Student: A methionine sits on a strand of this target, a carboxypeptidase regulatory-like domain-containing protein from Blastopirellula, with histidines and an aspartate nearby.

The target is: MLLCAAVIVGLGAGCAGRNSNYPELAEVTGAVTVNGKPVENVSIMFDPESGGHASHGLTDAAGKFRLKYTGSTHGAELGPHKVTFIYGDADGPADVLPRKYADQTSSMNAEVTQEGPNEFTFDLKGK

The starting minibinder is: SNSMYKYDYEMVEDMSKNASPRVKRWLVKRLAKSMGRPFDEKFTDEEIEELLEEYKEELKRNQ

Backbone model:
Amino acid sequence: MLLCAAVIVGLGAGCAGRNSNYPELAEVTGAVTVNGKPVENVSIMFDPESGGHASHGLTDAAGKFRLKYTGSTHGAELGPHKVTFIYGDADGPADVLPRKYADQTSSMNAEVTQEGPNEFTFDLKGK
Amino acid sequence: SNSMYKYDYEMVEDMSKNASPRVKRWLVKRLAKSMGRPFDEKFTDEEIEELLEEYKEELKRNQ
């Protein structure tokens, strides 16, 4: 009994990962707090230390984010990343991030692994 | 079409919509470095806006 026609067409033709120029990716989620308080509308950038393509996220009302790599593709490249934060809502409050993160003199690091989980909590301390 | 910048059009558009001048300046500085373009710390906010649109168009053309 051959029942493969629909499966073959769907899987063989529609495998975006096989036709992608992307390196291997893993899903990344997390949360951002400032002095322990969740913050919304913070942009997070994961820059791979390998020099590859960055991933970015934006925190929601609970201070949680999920990284995008490009377009609708989620995740980040495997390996160590430099993590930076910026607050950029033009209509939002001033002084949301501590100065050292807002002026980019401090950053954090994260290791993205295939095995996961890649769930990171970043607490930005200071004034 | 196989050119892969460190940042792409969709990422830049997503980050720059409703962004403050400070965020736009930060993003343009990163784009310039990634694209091998000079960056002048004295660029005005108006010049940053113009560069951001120029770089977004270049990213769009190279996808």

How do they meet?

Tutor: That methionine is the target's M45, and the binder's Y7, M11, M15 and W26 gather around it. Binder K6 and R30 form salt bridges with target D47, and binder D14 with target K68. All structures and outcomes here are computed, with predicted complexes judged at their interface, and nothing is measured. Each mutant is compared with the working design, the leader up to that point.

Student: What happens with M to K at position 11 of the binder?

Tutor: Binding is predicted to weaken greatly. M11, in the first helix, lies against the target's M45, H53, A54, S55 and H56. The mutant has no reliable placement, plausibly because burying a charge there is costly.

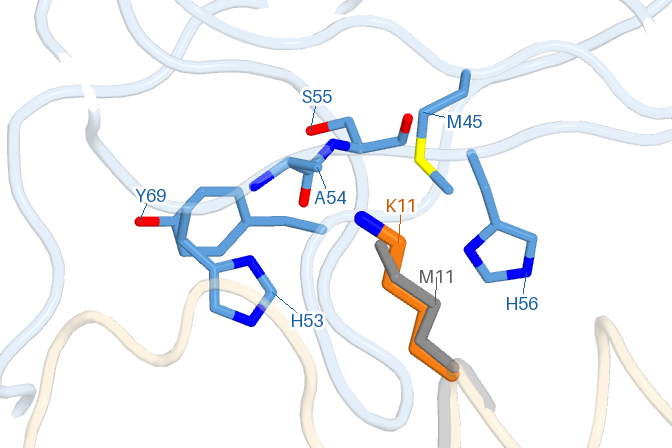
M to K at position 11, overlaid on the earlier pose near target M45 and H56, with the old side chain gray, the new orange and target residues blue. Only one of the repeated predictions is pictured each time, with dashes for its possible hydrogen bonds; the text counts only contacts that most of the models share.

Student: And K to E at position 6, A to Q at 19 and W to R at 26?

Tutor: That ranks far worse, with no dependable pose. The salt bridge to target D47 would give way to like charges, and arginine replaces a ring resting on target M45, I86 and Q104. Either could hurt; A19 had no lasting contact.

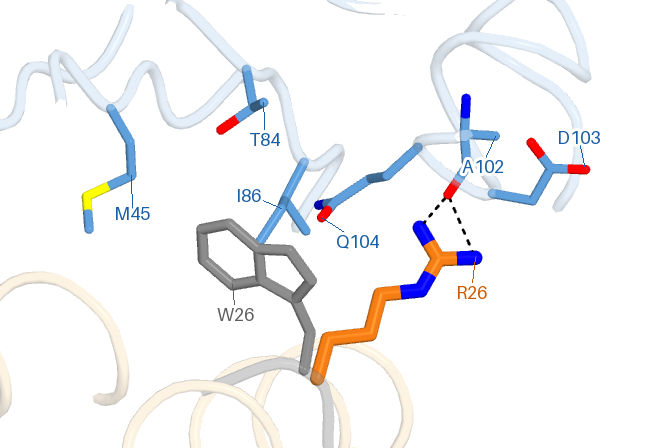
W to R at position 26, near target M45, I86 and Q104.

Student: K to L at position 60?

Tutor: It is predicted to be tolerated, with no gain, so K60 stays. Neither residue engages the target from this spot in the third helix.

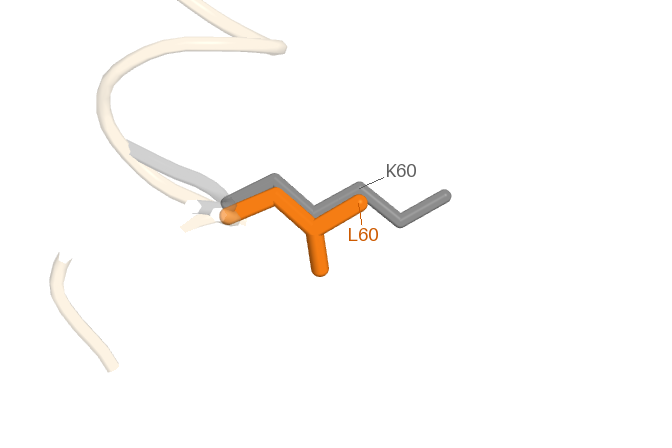
K to L at position 60, with no target residue close enough to draw.

Student: How about D to E at position 8, E to D at 10 and M to I at 11?

Tutor: This ranks worse. Position 8 loses target H53 and its hydrogen bond to T70, while position 10 stays peripheral. I11 keeps target H56 but trades M45 for K68, Y69 and T70. Branched isoleucine may lack methionine's reach, though the swaps cannot be separated.

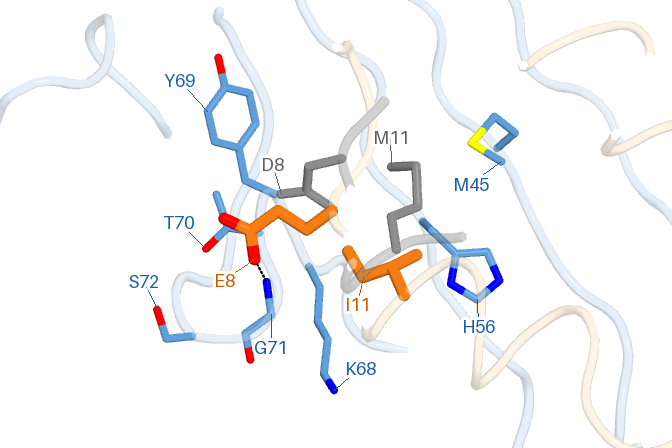
M to I at position 11 and D to E at 8, near target M45, H56 and T70.

Student: W to V at position 26?

Tutor: The ranking is essentially unchanged, and W26 stays. Valine, in the second helix, gives up target M45 and I86 and keeps Q104. The large ring therefore seems dispensable in this design, despite its contacts.

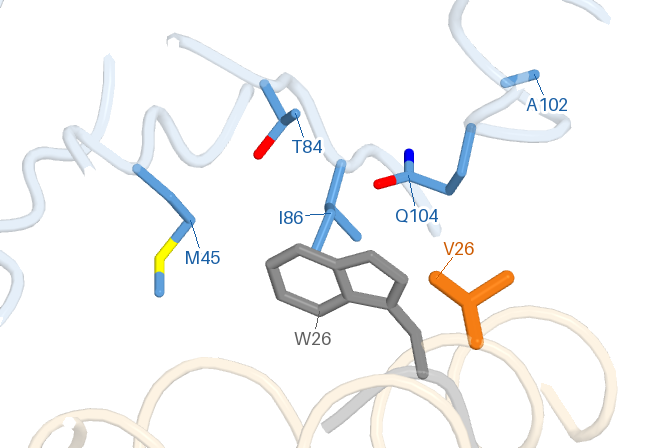
W to V at position 26, near target M45, I86 and Q104.

Student: K to H at position 6, Y to L at 7 and R to M at 30?

Tutor: Together they are predicted to weaken binding. The salt bridges and hydrogen bond to target D47 all vanish, as does the backbone pairing with A54, and L7 only grazes M45. Leaving the aspartate without partners may be part of the cost.

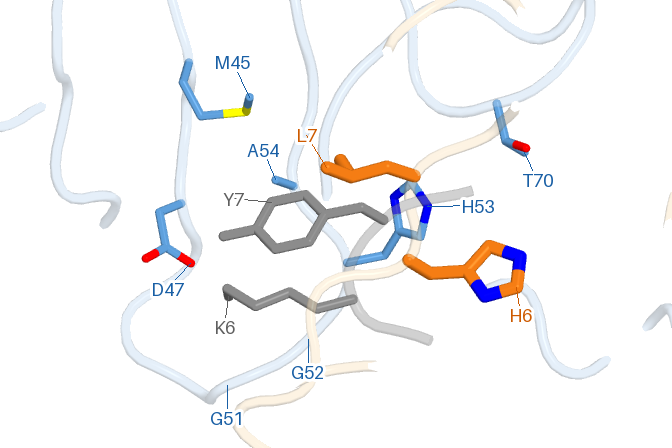
K to H at position 6 and Y to L at 7, near target M45, D47 and A54.

Student: N to S at position 2, M to F at 4 and Y to P at 5?

Tutor: This ranks better and becomes the working design. In the binder's opening loop, F4 settles against target G52 and H53, where methionine only brushed H53. S2 stays clear, P5 makes glancing contact, and binder R22 gains target I86. Proline may steady the loop, but no swap is isolated.

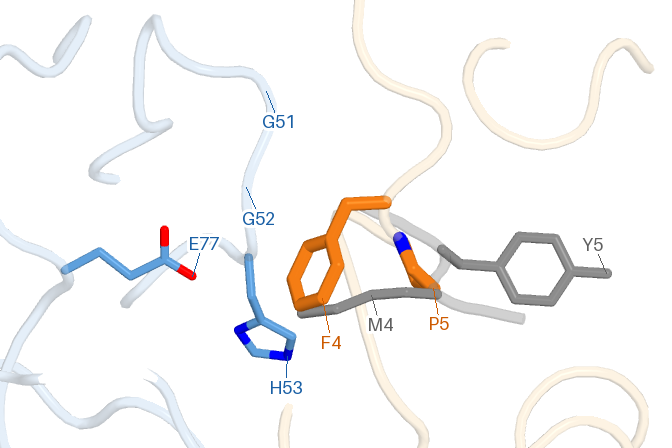
M to F at position 4 and Y to P at 5, near target G52 and H53, with the old binder overlaid on the new pose.

Student: D to W at position 8, D to E at 14 and M to Q at 15?

Tutor: They are predicted to be very damaging, and no trustworthy pose emerges. D8 had hydrogen-bonded to target H53 and T70, D14 engaged H56 and K68, and M15 covered M45 and H56. Added bulk at 8 or polarity at 15 could be responsible.

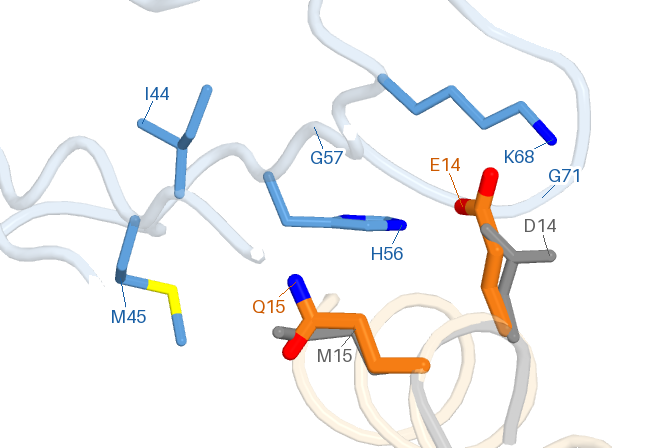
M to Q at position 15 and D to E at 14, overlaid on the earlier pose near target M45, H56 and K68.

Student: D to Q at position 8, alone?

Tutor: It is predicted to strengthen binding and is carried forward. Q8 rests on target H53 and T70 without aspartate's hydrogen bonds. The loop shifts: binder P5 reaches target D47, and K6 meets H53 and pairs backbones with G52, while F4 leaves H53. A neutral side chain may let the loop seat better.

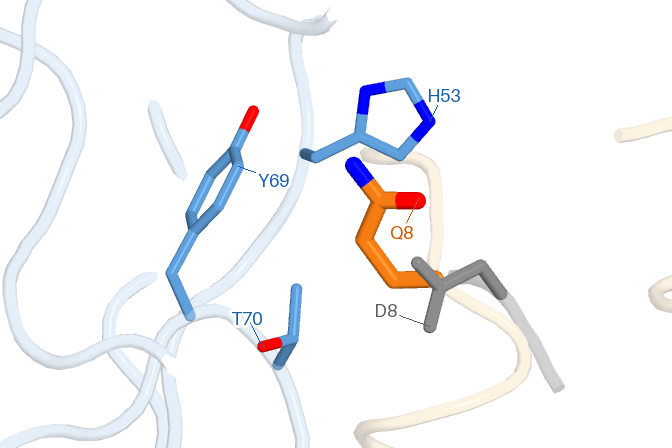
D to Q at position 8, near target H53, Y69 and T70.

Student: M to R at position 11, V to I at 23 and R to Y at 30?

Tutor: This ranks far worse and finds no convincing placement. Charge again replaces the methionine beside target M45, a likely culprit given the lysine result. But tyrosine also cannot supply R30's salt bridge to target D47, and V23's fit against G88 may change.

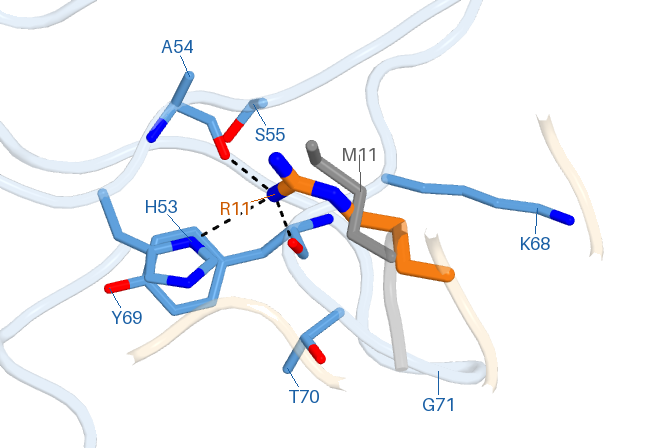
M to R at position 11, near target S55, K68 and T70.

Student: P to Y at position 5, W to R at 26 and R to K at 30?

Tutor: A large loss of binding is predicted, with the pose uncertain. P5 had touched target D47, W26 spanned M45, F85 and I86, and R30 bonded to D47 and T84. Since valine was tolerated at 26, arginine's charge is more suspect than the missing ring, though the other swaps may contribute.

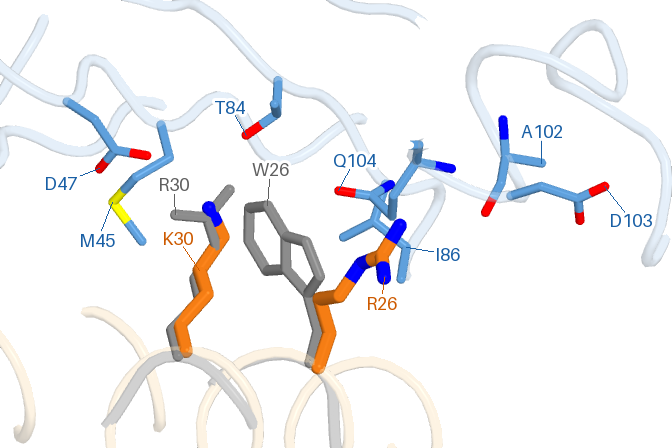
W to R at position 26 and R to K at 30, overlaid on the earlier pose near target M45, D47 and I86.

Student: K to R at position 24?

Tutor: The effect is predicted to be neutral, so K24 remains. Both side chains stay off the target, and binder M11 slips from target T70 without evident cost.

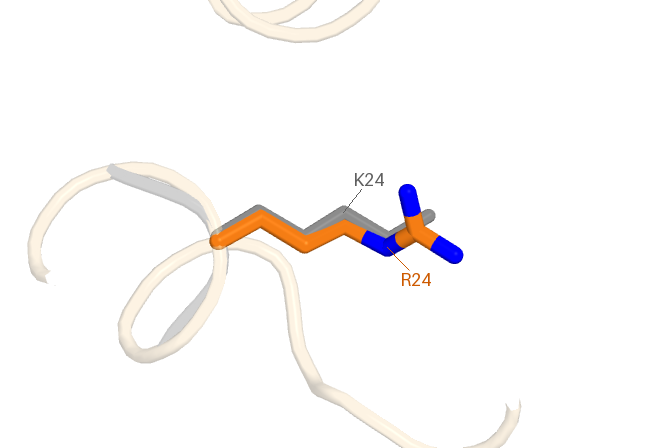
K to R at position 24, with no target residue close enough to draw.

Student: P to Y at position 5, Q to A at 8 and E to K at 50?

Tutor: That mutant ranks far worse. Y5 loses target D47, A8 hardly reaches H53 and T70, and binder K6 lets go of G52 and H53. Position 50 is away from the interface, so a loosened loop is the likelier explanation.

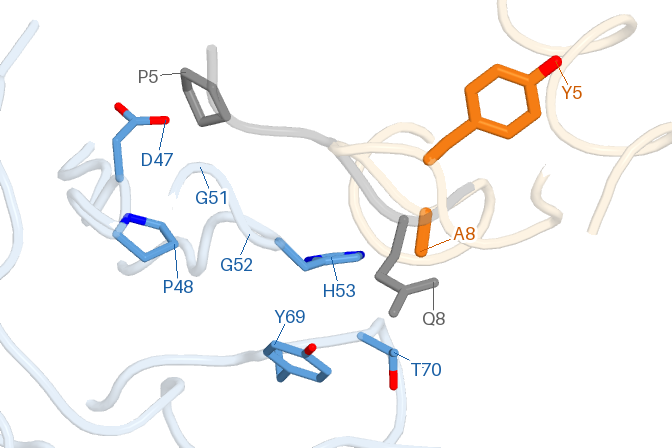
Q to A at position 8 and P to Y at 5, near target D47, H53 and T70.

Student: Q to R at position 8, R to K at 22 and R to H at 30?

Tutor: These are predicted to weaken binding sharply. R8 loses target T70, K22 loses the hydrogen bond to Y87's backbone, and H30 keeps M45 but drops D47 and T84. Binder K6 regains its bridge to D47 while leaving G52 and H53, apparently poor compensation.

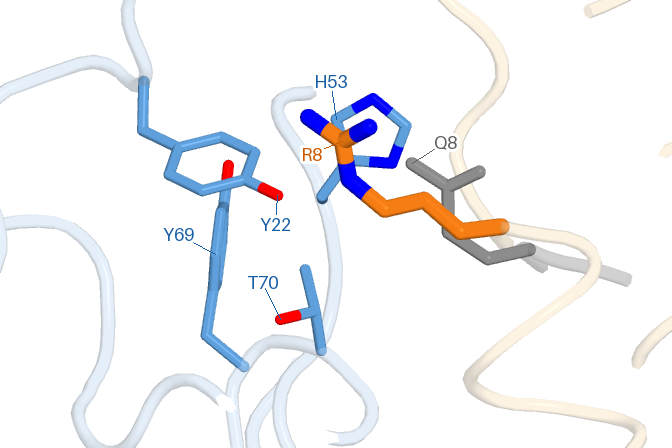
Q to R at position 8, near target H53 and T70.

Student: F to V at position 4, E to F at 10 and D to N at 14?

Tutor: The set ranks far worse. Position 4 remains marginal, but F10 leaves target T70, and uncharged N14 loses the K68 salt bridge. Binder Q8 and M11 also leave T70, suggesting that the acidic residues help position this helix.

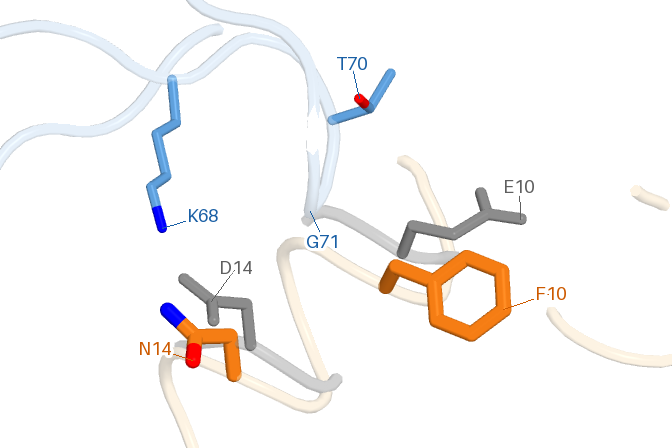
E to F at position 10 and D to N at 14, near target K68, T70 and G71.

Student: Q to F at position 8?

Tutor: It is predicted to be very damaging. The ring keeps target H53 and T70 and adds Y69, while binder D14 loses G71. Those contacts do not explain so large a drop; the ring may simply fit poorly.

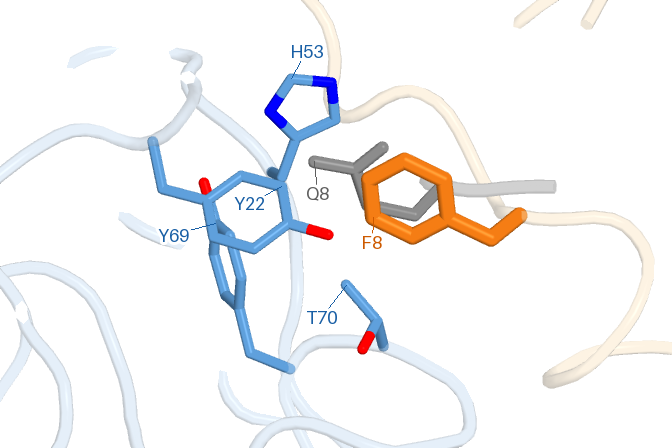
Q to F at position 8, near target H53, Y69 and T70.

Student: E to I at position 10, D to A at 14 and R to Q at 22?

Tutor: Predicted binding falls steeply. A14 cannot bridge to target K68, Q22 loses I86 and Y87, and I10 shifts from T70 to G71. Binder Q8 and M11 again leave T70. Fresh contacts from binder S20 and V23 seem unable to compensate.

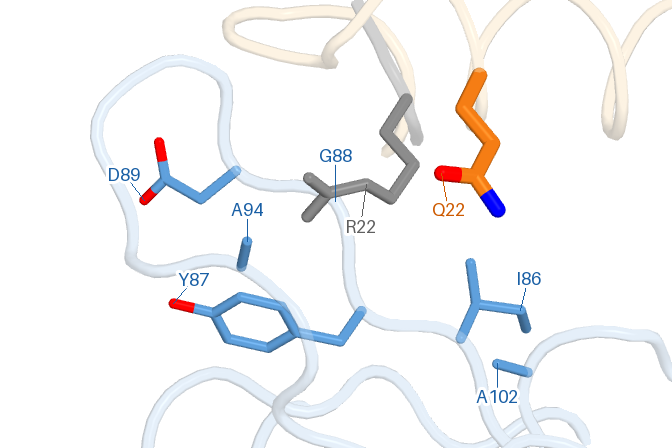
R to Q at position 22, near target I86 and Y87.

Student: F to M at position 4, P to V at 5 and Y to L at 55?

Tutor: This is predicted to be advantageous and becomes the working design. V5 keeps target D47 and adds A54, M4 only skims G51 and G52, and binder position 55 stays off the target. Valine's snugger fit is a plausible but unisolated cause. Methionine's return shows that phenylalanine is not required at 4.

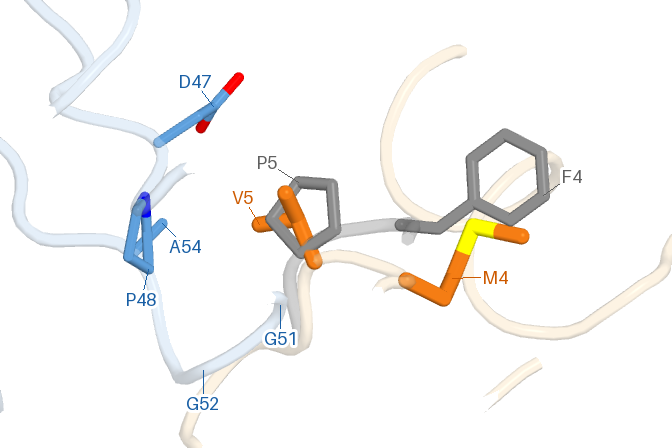
P to V at position 5 and F to M at 4, near target D47, G52 and A54.

Student: K to L at position 6, E to D at 10 and V to M at 23?

Tutor: It ranks worse. L6 keeps the backbone pairing but loses the hydrogen bond to target G51. D10 still bonds to G71, and M23 moves from G88 to S43 and H56. Binder M11 leaves target M45, and W26 leaves F85 and Q104, so the longer residue at 23 may displace its neighbours.

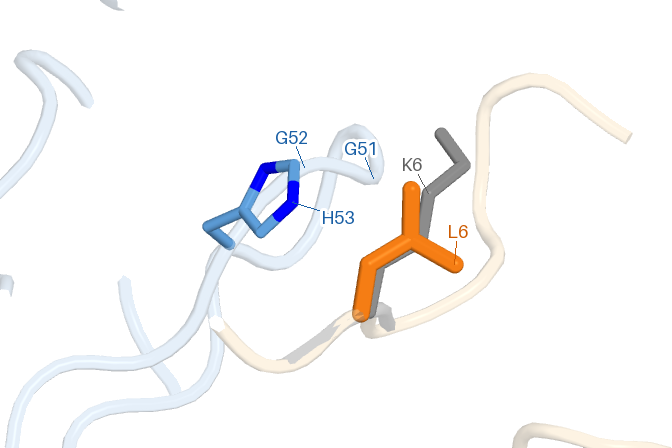
K to L at position 6, near target G51, G52 and H53.

Student: Which design leads overall?

Tutor: The one carrying S2, V5, Q8 and L55. It ranks far better than the start, and its interface is predicted with confidence.

Its sequence is: SSSMVKYQYEMVEDMSKNASPRVKRWLVKRLAKSMGRPFDEKFTDEEIEELLEELKEELKRNQ

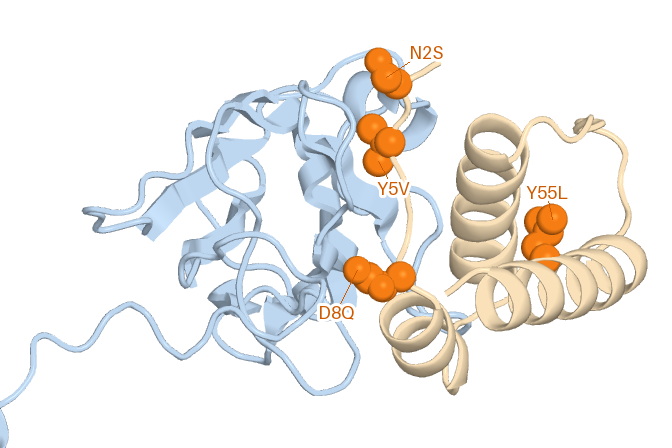
The whole final complex, target pale blue and binder pale orange, with side chains that differ from the start as orange spheres.

Student: So what does this target want from a binder?

Tutor: The predictions favor nonpolar cover over the target's M45 and H56, from the binder's M11 and M15, with Y7 alongside. Position 26 takes tryptophan and, at least in the starting design, valine. They also favor a loop that follows target G52 to A54, with compact valine at binder position 5, backbone hydrogen bonds from K6, and neutral, polar glutamine at 8.

Around that core, they favor binder D14 opposite target K68, R30 opposite D47, and R22 reaching Y87's backbone, although these were only changed alongside other positions. The clearest things to avoid are lysine at 11 and phenylalanine at 8. Arginine at 11 or 26 and removal of the charge at 14 or 30 also look unfavorable, on less direct evidence.